Researcher: The target is a beta-lactamase hydrolase-like protein from Mucilaginibacter, and the binder is an antibody Fv.

Target sequence: MLACSGQPSEGQLSLIAAEGYRVIINLGLADGKYALADEAASVKQSGMNYHHIPVQFDDPHINELTAFFEIMNLHKSDKTLVHCAANYRASAFTGLYLFSTGQLNEDEMLSFIQDVWQPDTIWDQFIEESMEFIKRT

Starting design: VH: EVQLQQSGAELVKPGASVKLSCTASGFTNTFTNSHWVKQRPEQGLEWIGRINPKIGYTKYDPKFQGKATITADTSSNTAYLQLSSLTSEDTAVYYCARDDKEFYWGQGTTLTVSS VL: DIVLTQSQKFMSTSVGDRVSVTCKASQNINSRLAWYQQKPGQSPKALIYSATSRASGVPDRFTGSGSGTDFTLTISNVQSEDLAEYFCQQDYLYPLTFGGGTKLEIK

Folding the sequences together gives this model.
Amino acid sequence: MLACSGQPSEGQLSLIAAEGYRVIINLGLADGKYALADEAASVKQSGMNYHHIPVQFDDPHINELTAFFEIMNLHKSDKTLVHCAANYRASAFTGLYLFSTGQLNEDEMLSFIQDVWQPDTIWDQFIEESMEFIKRT
Amino acid sequence: EVQLQQSGAELVKPGASVKLSCTASGFTNTFTNSHWVKQRPEQGLEWIGRINPKIGYTKYDPKFQGKATITADTSSNTAYLQLSSLTSEDTAVYYCARDDKEFYWGQGTTLTVSS
Amino acid sequence: DIVLTQSQKFMSTSVGDRVSVTCKASQNINSRLAWYQQKPGQSPKALIYSATSRASGVPDRFTGSGSGTDFTLTISNVQSEDLAEYFCQQDYLYPLTFGGGTKLEIK
Repeated sequence: MLACSGQPSEGQLSLIAAEGYRVIINLGLADGKYALADEAASVKQSGMNYHHIPVQFDDPHINELTAFFEIMNLHKSDKTLVHCAANYRASAFTGLYLFSTGQLNEDEMLSFIQDVWQPDTIWDQFIEESMEFIKRT
Repeated sequence: EVQLQQSGAELVKPGASVKLSCTASGFTNTFTNSHWVKQRPEQGLEWIGRINPKIGYTKYDPKFQGKATITADTSSNTAYLQLSSLTSEDTAVYYCARDDKEFYWGQGTTLTVSS
Repeated sequence: DIVLTQSQKFMSTSVGDRVSVTCKASQNINSRLAWYQQKPGQSPKALIYSATSRASGVPDRFTGSGSGTDFTLTISNVQSEDLAEYFCQQDYLYPLTFGGGTKLEIK
């Protein structure tokens, strides 16, 4: 129902659509090393909905997370792929979303992210502050 | 001007506890992390841990888990380091620091643990 | 834990010289390295953050360079007041760690 990954290729977008995905959320930068030329067009041509929330790897913000939550809530019943370049940003945002819905507790959310990567001090602090933000809302 | 003022020197007996303080002034962002660092002549500088004063969350070096407790009082812009079950190995100078792009350091507090 | 190695524990130089203090990280830390100066009897003072950025009020004779695992603090036109111990520190991963220090003596 929900998956996260690094940057799909043009050919992989067709396979993703064939597997029943309806929504692509891109957290990567449009001018990044692995970015597609026009991912929005490629995704729409494959029959899927495209959303882009560019997240700077060294400067994530809670307003980007809340924008992500709004898109996820809009598409609750749709099979959704969240991606960035290397799955670091995507796994963190996806883990925090699953925590926000109660599908993962705090330890499960941290394990979900850590199976992908060890967050650096910037992302460790962002995750920490995001958890508190979620608990208070 | 940015300033970190630490509490005065402490002379304590083994087995006791002590609570050191660090009061910040002049920082534009009052929610920067507060860090504690231990210095002994032969051991160099050792990071103990930090607190995010906005949310109260802490990180510790595993070596100090159970030894050190870091707290903060945001109303007074003060961070605290409590050290428990003191031994001679705890004799050191303790620094507080604030990370606001760069580290700003307090003047240090000398702790002596002696019978 | 990320180990920072400063292979030179002691260095001796003269006023007007150029000296380089090195720091090697046990893994890639990108540019997440700081340099501190600690004069005898004083607390540490930030010189460099983010590998290359000079801290507030630091003279431009102090320069930081490197990224990844190999970092250098260069002091050009050494002054007598540069008598100090110099430490590197990483803030890439918890726990934060320091190098062992390099004591700079001025003849």

How does this design sit on the target?

Modeller: All structures and binding effects here are computed predictions, not experimental findings. Numbering runs sequentially along each chain rather than by an antibody scheme.

The heavy-chain loops face an acidic target helix. In CDR-H2, Arg50 forms salt bridges with target Asp124 and Glu128, and Lys59 also pairs with Asp124. Heavy-chain Ile55 and Tyr57 lie against the helix, while Asn33 and Asn52 supply hydrogen bonds. Light-chain Arg32 and CDR-L3 gather around the start of the helix, at target Asp120, Thr121 and Ile122.

Researcher: What happens with heavy-chain arginine 50 to tyrosine and light-chain tyrosine 92 to histidine?

Modeller: The predicted effect is strongly negative, and no reliable pose emerges. A neutral tyrosine cannot replace arginine's salt bridges, and histidine offers a smaller ring where light-chain Tyr92 rests on target Asp120. Either could contribute.

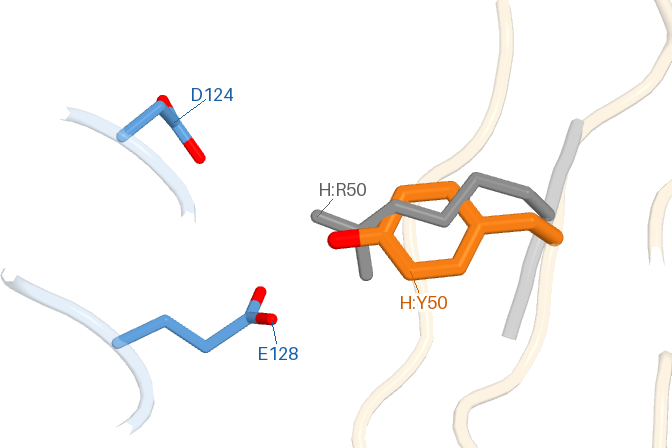
Heavy-chain arginine 50 to tyrosine is overlaid on the earlier pose near target Asp124 and Glu128, with the old side chain gray, the new one orange and target residues blue. Dashes in these pictures mark polar contacts in a single prediction; some don't hold up in repeat predictions, and the text doesn't count them.

Researcher: And heavy-chain phenylalanine 31 to lysine, in CDR-H1, with heavy-chain isoleucine 55 to leucine?

Modeller: That is predicted to be severely damaging, leaving the binder's placement uncertain. Phe31 has no stable contact, whereas Ile55 fits against target Glu128, Glu129 and Glu132. Leucine branches differently and may fit that surface poorly.

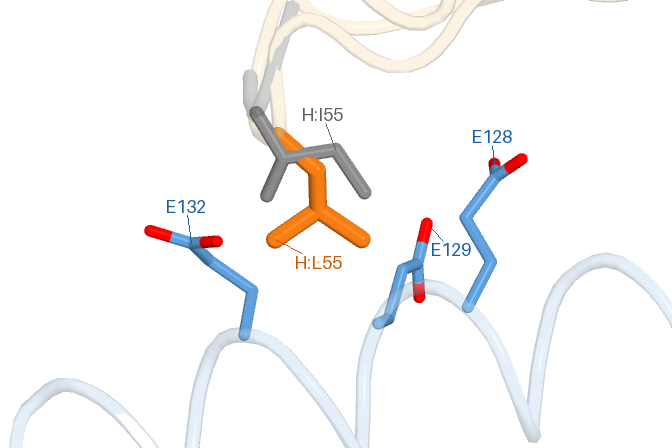
Heavy-chain isoleucine 55 to leucine is overlaid on the earlier pose beside target Glu128, Glu129 and Glu132.

Researcher: What about light-chain tyrosine 92 to histidine and tyrosine 94 to glutamate?

Modeller: The prediction is strongly negative, with no dependable pose. Tyr92 covers target Asp120, and Tyr94 lies against target Thr121 and Asp124. Glutamate removes a ring and probably brings negative charge close to an aspartate.

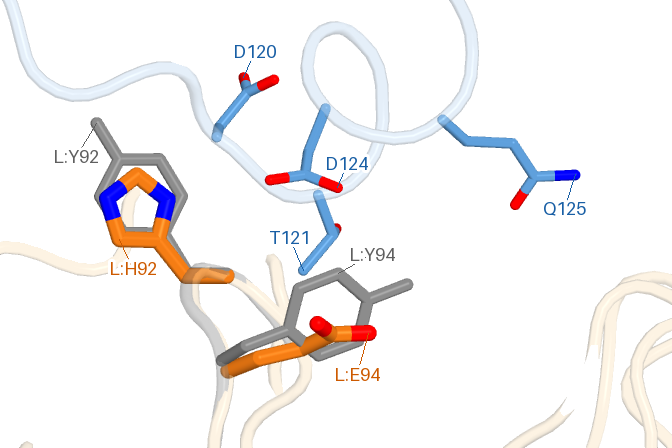
Light-chain tyrosine 92 to histidine and tyrosine 94 to glutamate appear on the earlier pose with target Asp120, Thr121 and Asp124.

Researcher: Light-chain leucine 93 to valine and leucine 96 to isoleucine, both in CDR-L3?

Modeller: These are predicted to be very damaging. Leu93 rests on target Asp120, while Leu96 only grazes target Thr121. Valine may fall short of the surface, but without a trustworthy pose, the contacts do not explain so large a loss.

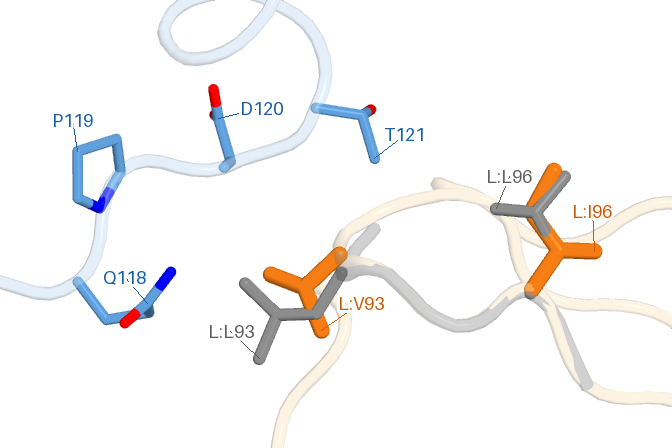
Light-chain leucine 93 to valine and leucine 96 to isoleucine appear on the earlier pose near target Gln118 through Thr121.

Researcher: How about light-chain tyrosine 92 to asparagine and leucine 93 to asparagine?

Modeller: The predicted effect is negative. Asn92 keeps the backbone-to-backbone hydrogen bond with target Thr121 but loses the packing on target Asp120, and Asn93 only brushes those residues. The larger side chains seem to provide coverage that small polar ones cannot.

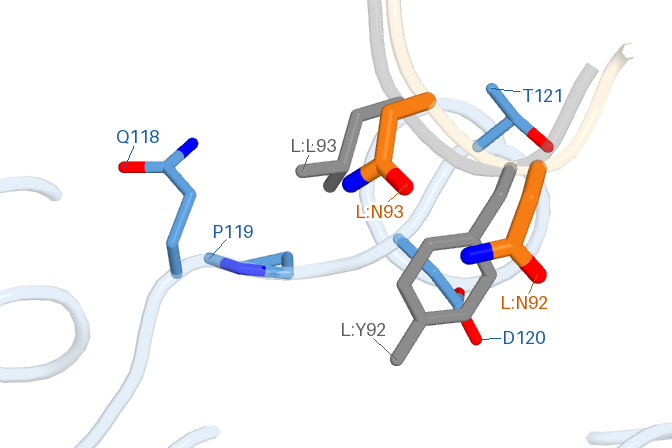
Light-chain tyrosine 92 to asparagine and leucine 93 to asparagine are shown with target Gln118 through Thr121.

Researcher: Heavy-chain asparagine 52 to arginine with isoleucine 55 to leucine, both in CDR-H2?

Modeller: A large negative effect is predicted, and the pose is unresolved. Arginine might seem suited to an acidic helix, but it may be too long for the spot where Asn52 hydrogen-bonds to target Glu129. Leucine at 55 could also be responsible.

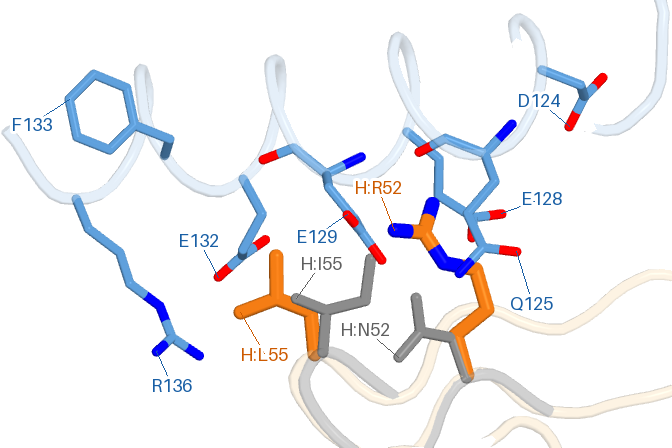
Heavy-chain asparagine 52 to arginine and isoleucine 55 to leucine are overlaid on the earlier pose near target Glu128, Glu129 and Glu132.

Researcher: What of heavy-chain arginine 50 to tyrosine with light-chain arginine 32 to aspartate, in CDR-L1?

Modeller: This design is predicted to suffer severe damage and has no reliable placement. It gives up the heavy-chain Arg50 salt bridges, along with the light-chain arginine that hydrogen-bonds to target Thr121 and leans on Ile122. The more negative binder surface probably suits this acidic site badly.

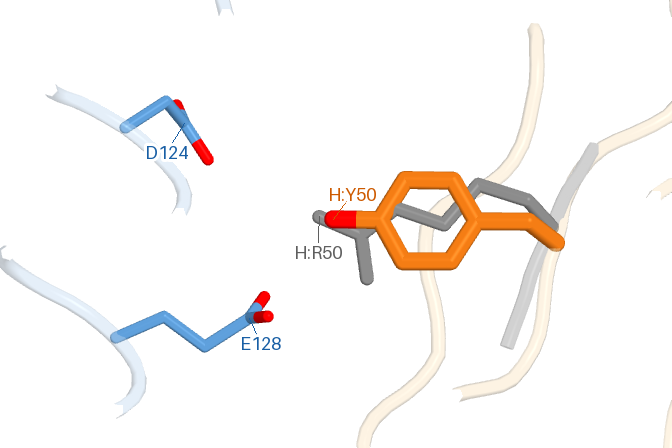
Heavy-chain arginine 50 to tyrosine is laid onto the earlier pose beside target Asp124 and Glu128.

Researcher: And heavy-chain asparagine 52 to phenylalanine with light-chain tyrosine 94 to aspartate?

Modeller: The predicted effect is strongly negative, and the new contacts are uncertain. Phenylalanine's side chain cannot hydrogen-bond to target Glu129, while aspartate would replace a ring lying on target Asp124 with a like charge.

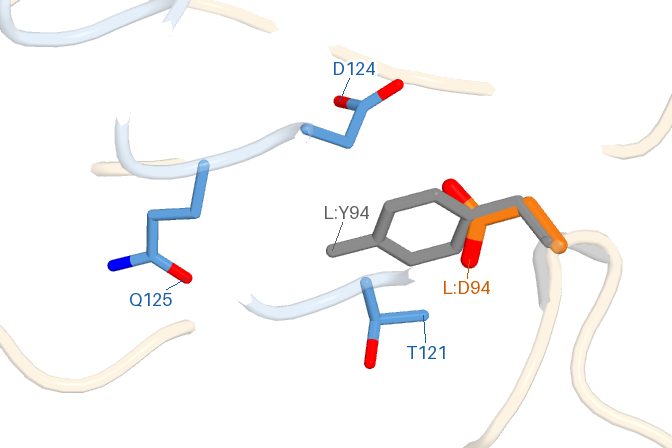
Light-chain tyrosine 94 to aspartate appears on the earlier pose with target Thr121, Asp124 and Gln125.

Researcher: Light-chain aspartate 91 to glutamate and leucine 96 to tyrosine, in CDR-L3?

Modeller: Together they are predicted to be highly damaging, without a settled pose. Asp91 makes a backbone hydrogen bond to target Thr121, which Leu96 just reaches. Both replacements are larger, so crowding is plausible.

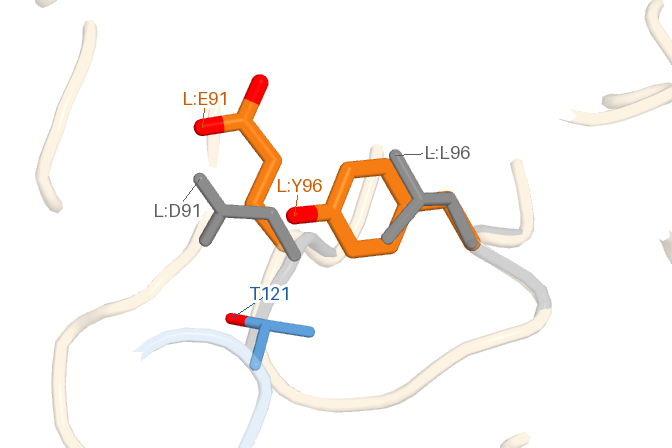
Light-chain aspartate 91 to glutamate and leucine 96 to tyrosine are overlaid on the earlier pose at target Thr121.

Researcher: What if light-chain leucine 96 to tyrosine comes with light-chain tyrosine 92 to isoleucine?

Modeller: Again the prediction is strongly negative and the placement unclear. The ring over target Asp120 is removed, and tyrosine at 96 may crowd target Thr121. Both designs containing that tyrosine fare badly, though neither isolates it.

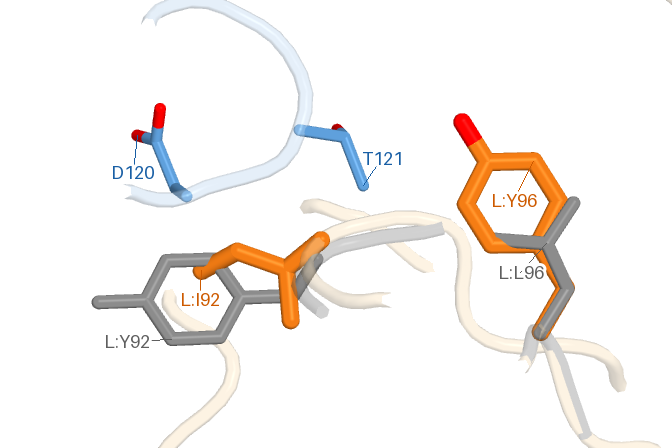
Light-chain tyrosine 92 to isoleucine and leucine 96 to tyrosine appear on the earlier pose with target Asp120 and Thr121.

Researcher: Heavy-chain isoleucine 55 to histidine with light-chain aspartate 91 to lysine?

Modeller: The pair is predicted to be very damaging, and no credible pose results. Histidine may not reproduce isoleucine's fit against the target glutamates, and a long, charged lysine may be hard to accommodate near target Thr121.

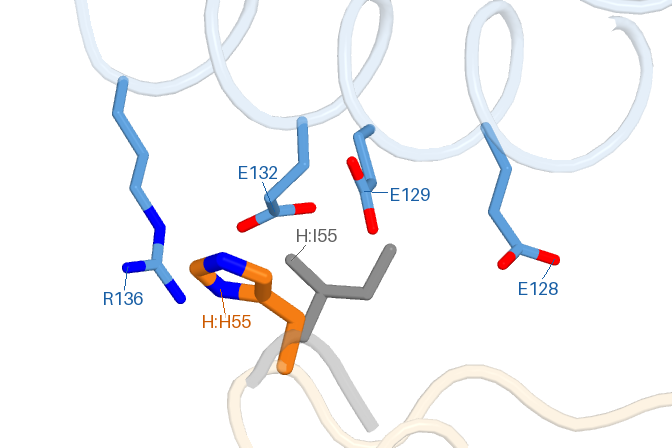
Heavy-chain isoleucine 55 to histidine is laid onto the earlier pose near target Glu128, Glu129, Glu132 and Arg136.

Researcher: How about heavy-chain asparagine 33 to leucine, in CDR-H1, with light-chain aspartate 91 to leucine?

Modeller: The predicted effect is positive, and this becomes the working design in place of the start. Heavy-chain Leu33 trades a hydrogen bond to target Gln125 for packing against it. Light-chain Leu91 retains the backbone hydrogen bond to target Thr121, and heavy-chain Asn52 gains a hydrogen bond to target Glu128. Added nonpolar contact may help, as may removing a negative charge near an acidic site, but the two contributions cannot be separated.

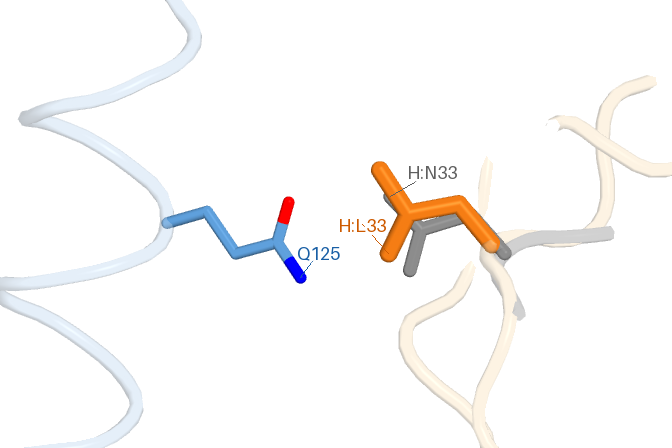
Heavy-chain asparagine 33 to leucine is shown with target Gln125.

Researcher: On that working design, what about heavy-chain lysine 59 to tyrosine and light-chain leucine 93 to lysine?

Modeller: They are predicted to be severely damaging, with no dependable pose. Tyrosine cannot keep the salt bridge to target Asp124, and the leucine resting on target Asp120 is gone. Any attraction from the new lysine appears insufficient to compensate.

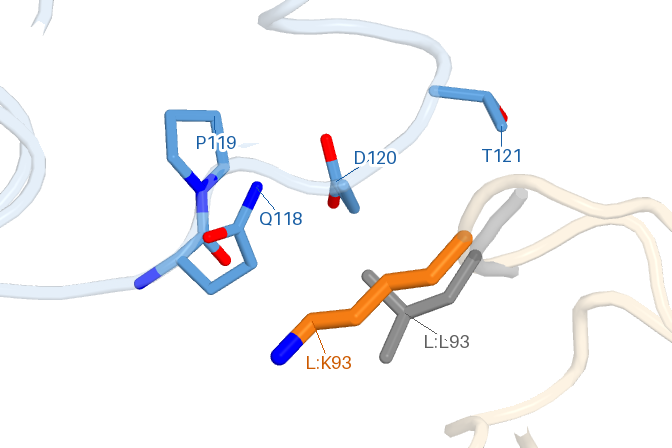
Light-chain leucine 93 to lysine is shown beside target Gln118 through Thr121.

Researcher: Heavy-chain asparagine 52 to glycine and light-chain tyrosine 94 to phenylalanine?

Modeller: The predicted effect is strongly negative, and the pose becomes uncertain. Glycine has no side chain to replace asparagine's hydrogen bonds to target Glu128 and Glu129, and it may loosen the loop. Phenylalanine keeps the ring that meets target Thr121 and Asp124, though the missing hydroxyl could matter too.

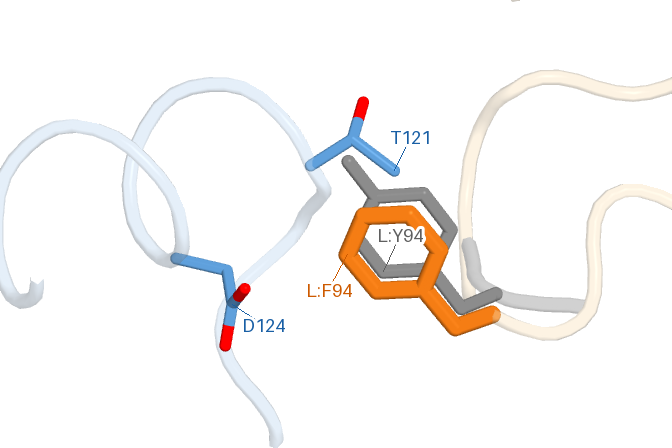
Light-chain tyrosine 94 to phenylalanine is shown with target Thr121 and Asp124.

Researcher: And light-chain arginine 32 to glycine with light-chain tyrosine 92 to arginine?

Modeller: That combination is predicted to be damaging. Arg92 preserves the packing on target Asp120 and the backbone bond to Thr121, and adds a salt bridge to Asp120. Gly32, however, loses contact with target Thr121 and Ile122, which probably outweighs the gain.

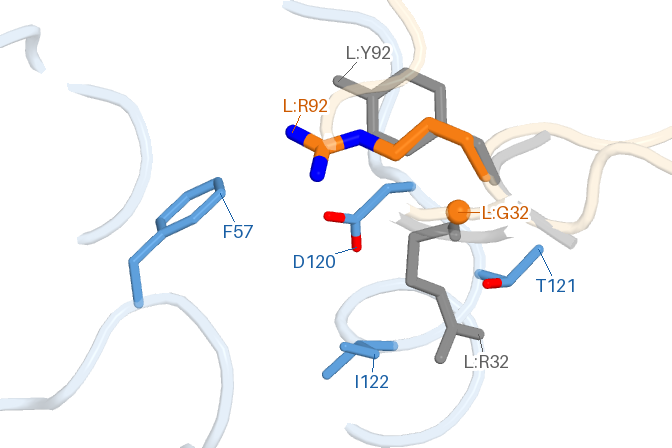
Light-chain tyrosine 92 to arginine and arginine 32 to glycine are shown with target Phe57, Asp120, Thr121 and Ile122.

Researcher: What about heavy-chain arginine 50 to asparagine with light-chain leucine 91 to serine?

Modeller: A strongly negative effect is predicted. Light-chain Ser91 keeps the backbone bond to target Thr121, but heavy-chain Asn50 makes no lasting contact, and the binder shifts. Hydrogen bonds from heavy-chain Asn52 to target Glu128 and heavy-chain Tyr57 to target Lys135 disappear, as does light-chain Leu93's packing on target Asp120. This suggests that the arginine's salt bridges help position the whole interface.

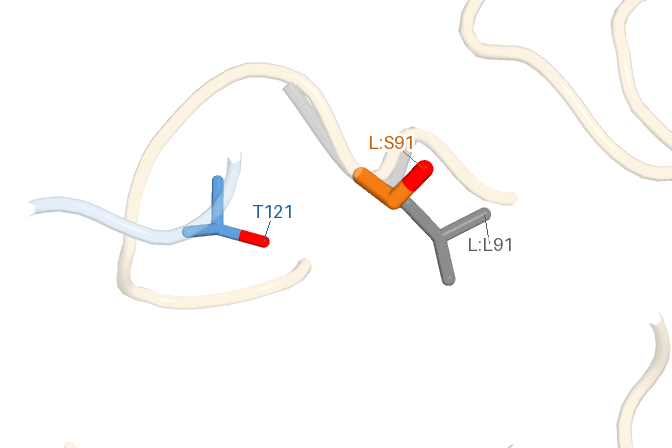
Light-chain leucine 91 to serine is shown at target Thr121, with the old binder laid onto the new pose.

Researcher: Heavy-chain phenylalanine 31 to lysine and threonine 32 to serine, in CDR-H1?

Modeller: These are predicted to be advantageous, and both join the working design. Lys31 makes a backbone hydrogen bond to target Gln125, where phenylalanine has no stable contact. Neither residue at 32 steadily engages the target, and heavy-chain Asn52 loses its bond to target Glu128. Lysine's charge may suit the acidic surroundings, although no salt bridge appears and serine may contribute. The result also casts suspicion on leucine 55 in the earlier pairing with Lys31, though the backgrounds differ.

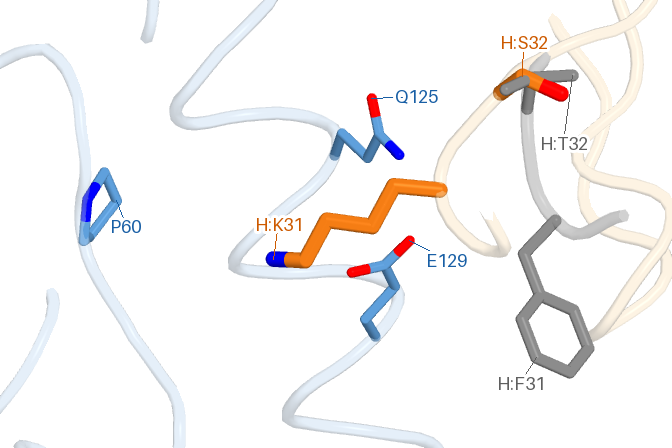
Heavy-chain phenylalanine 31 to lysine and threonine 32 to serine are shown near target Pro60, Gln125 and Glu129, with the old binder laid onto the new pose.

Researcher: Which design is best overall?

Modeller: The one carrying heavy-chain Lys31, Ser32 and Leu33 with light-chain Leu91. Relative to the start, the predicted effect is strongly positive, and the interface is modelled with confidence.

Final design: VH: EVQLQQSGAELVKPGASVKLSCTASGFTNTKSLSHWVKQRPEQGLEWIGRINPKIGYTKYDPKFQGKATITADTSSNTAYLQLSSLTSEDTAVYYCARDDKEFYWGQGTTLTVSS VL: DIVLTQSQKFMSTSVGDRVSVTCKASQNINSRLAWYQQKPGQSPKALIYSATSRASGVPDRFTGSGSGTDFTLTISNVQSEDLAEYFCQQLYLYPLTFGGGTKLEIK

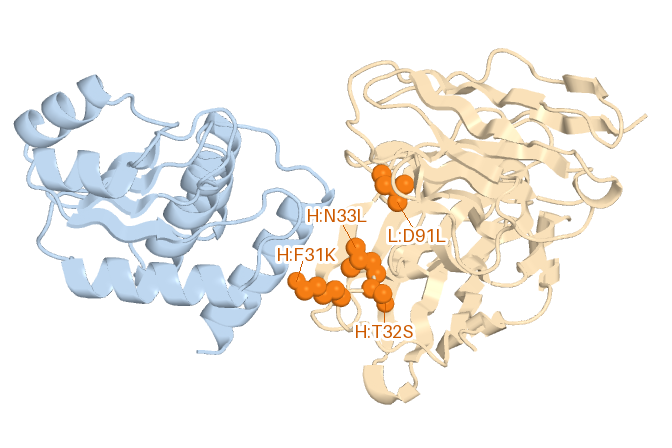
The final complex shows the target in pale blue and the binder in pale orange, with side chains that differ from the start as orange spheres.

Researcher: So what does this target want from a binder?

Modeller: The predictions favor positive side chains at heavy-chain 50 and 59, with arginine facing target Asp124 and Glu128 and lysine facing Asp124. Along the helix, they favor a small hydrogen-bonding residue at heavy-chain 52, isoleucine's shape at 55, and leucine at 33 against target Gln125, alongside heavy-chain Lys31 and Ser32. Heavy-chain Tyr57, never varied, ends up hydrogen-bonded to target Glu132 and Lys135.

Around target Asp120 and Thr121, they favor light-chain Arg32, backbone hydrogen bonds at Leu91 and Tyr92, and substantial packing side chains at 92, 93 and 94. They disfavor adding acidic residues, shrinking the contact side chains or enlarging light-chain Leu96, and extra positive charge does not reliably make up for lost contacts. Because every substitution comes paired with another, each preference at a single position remains an inference.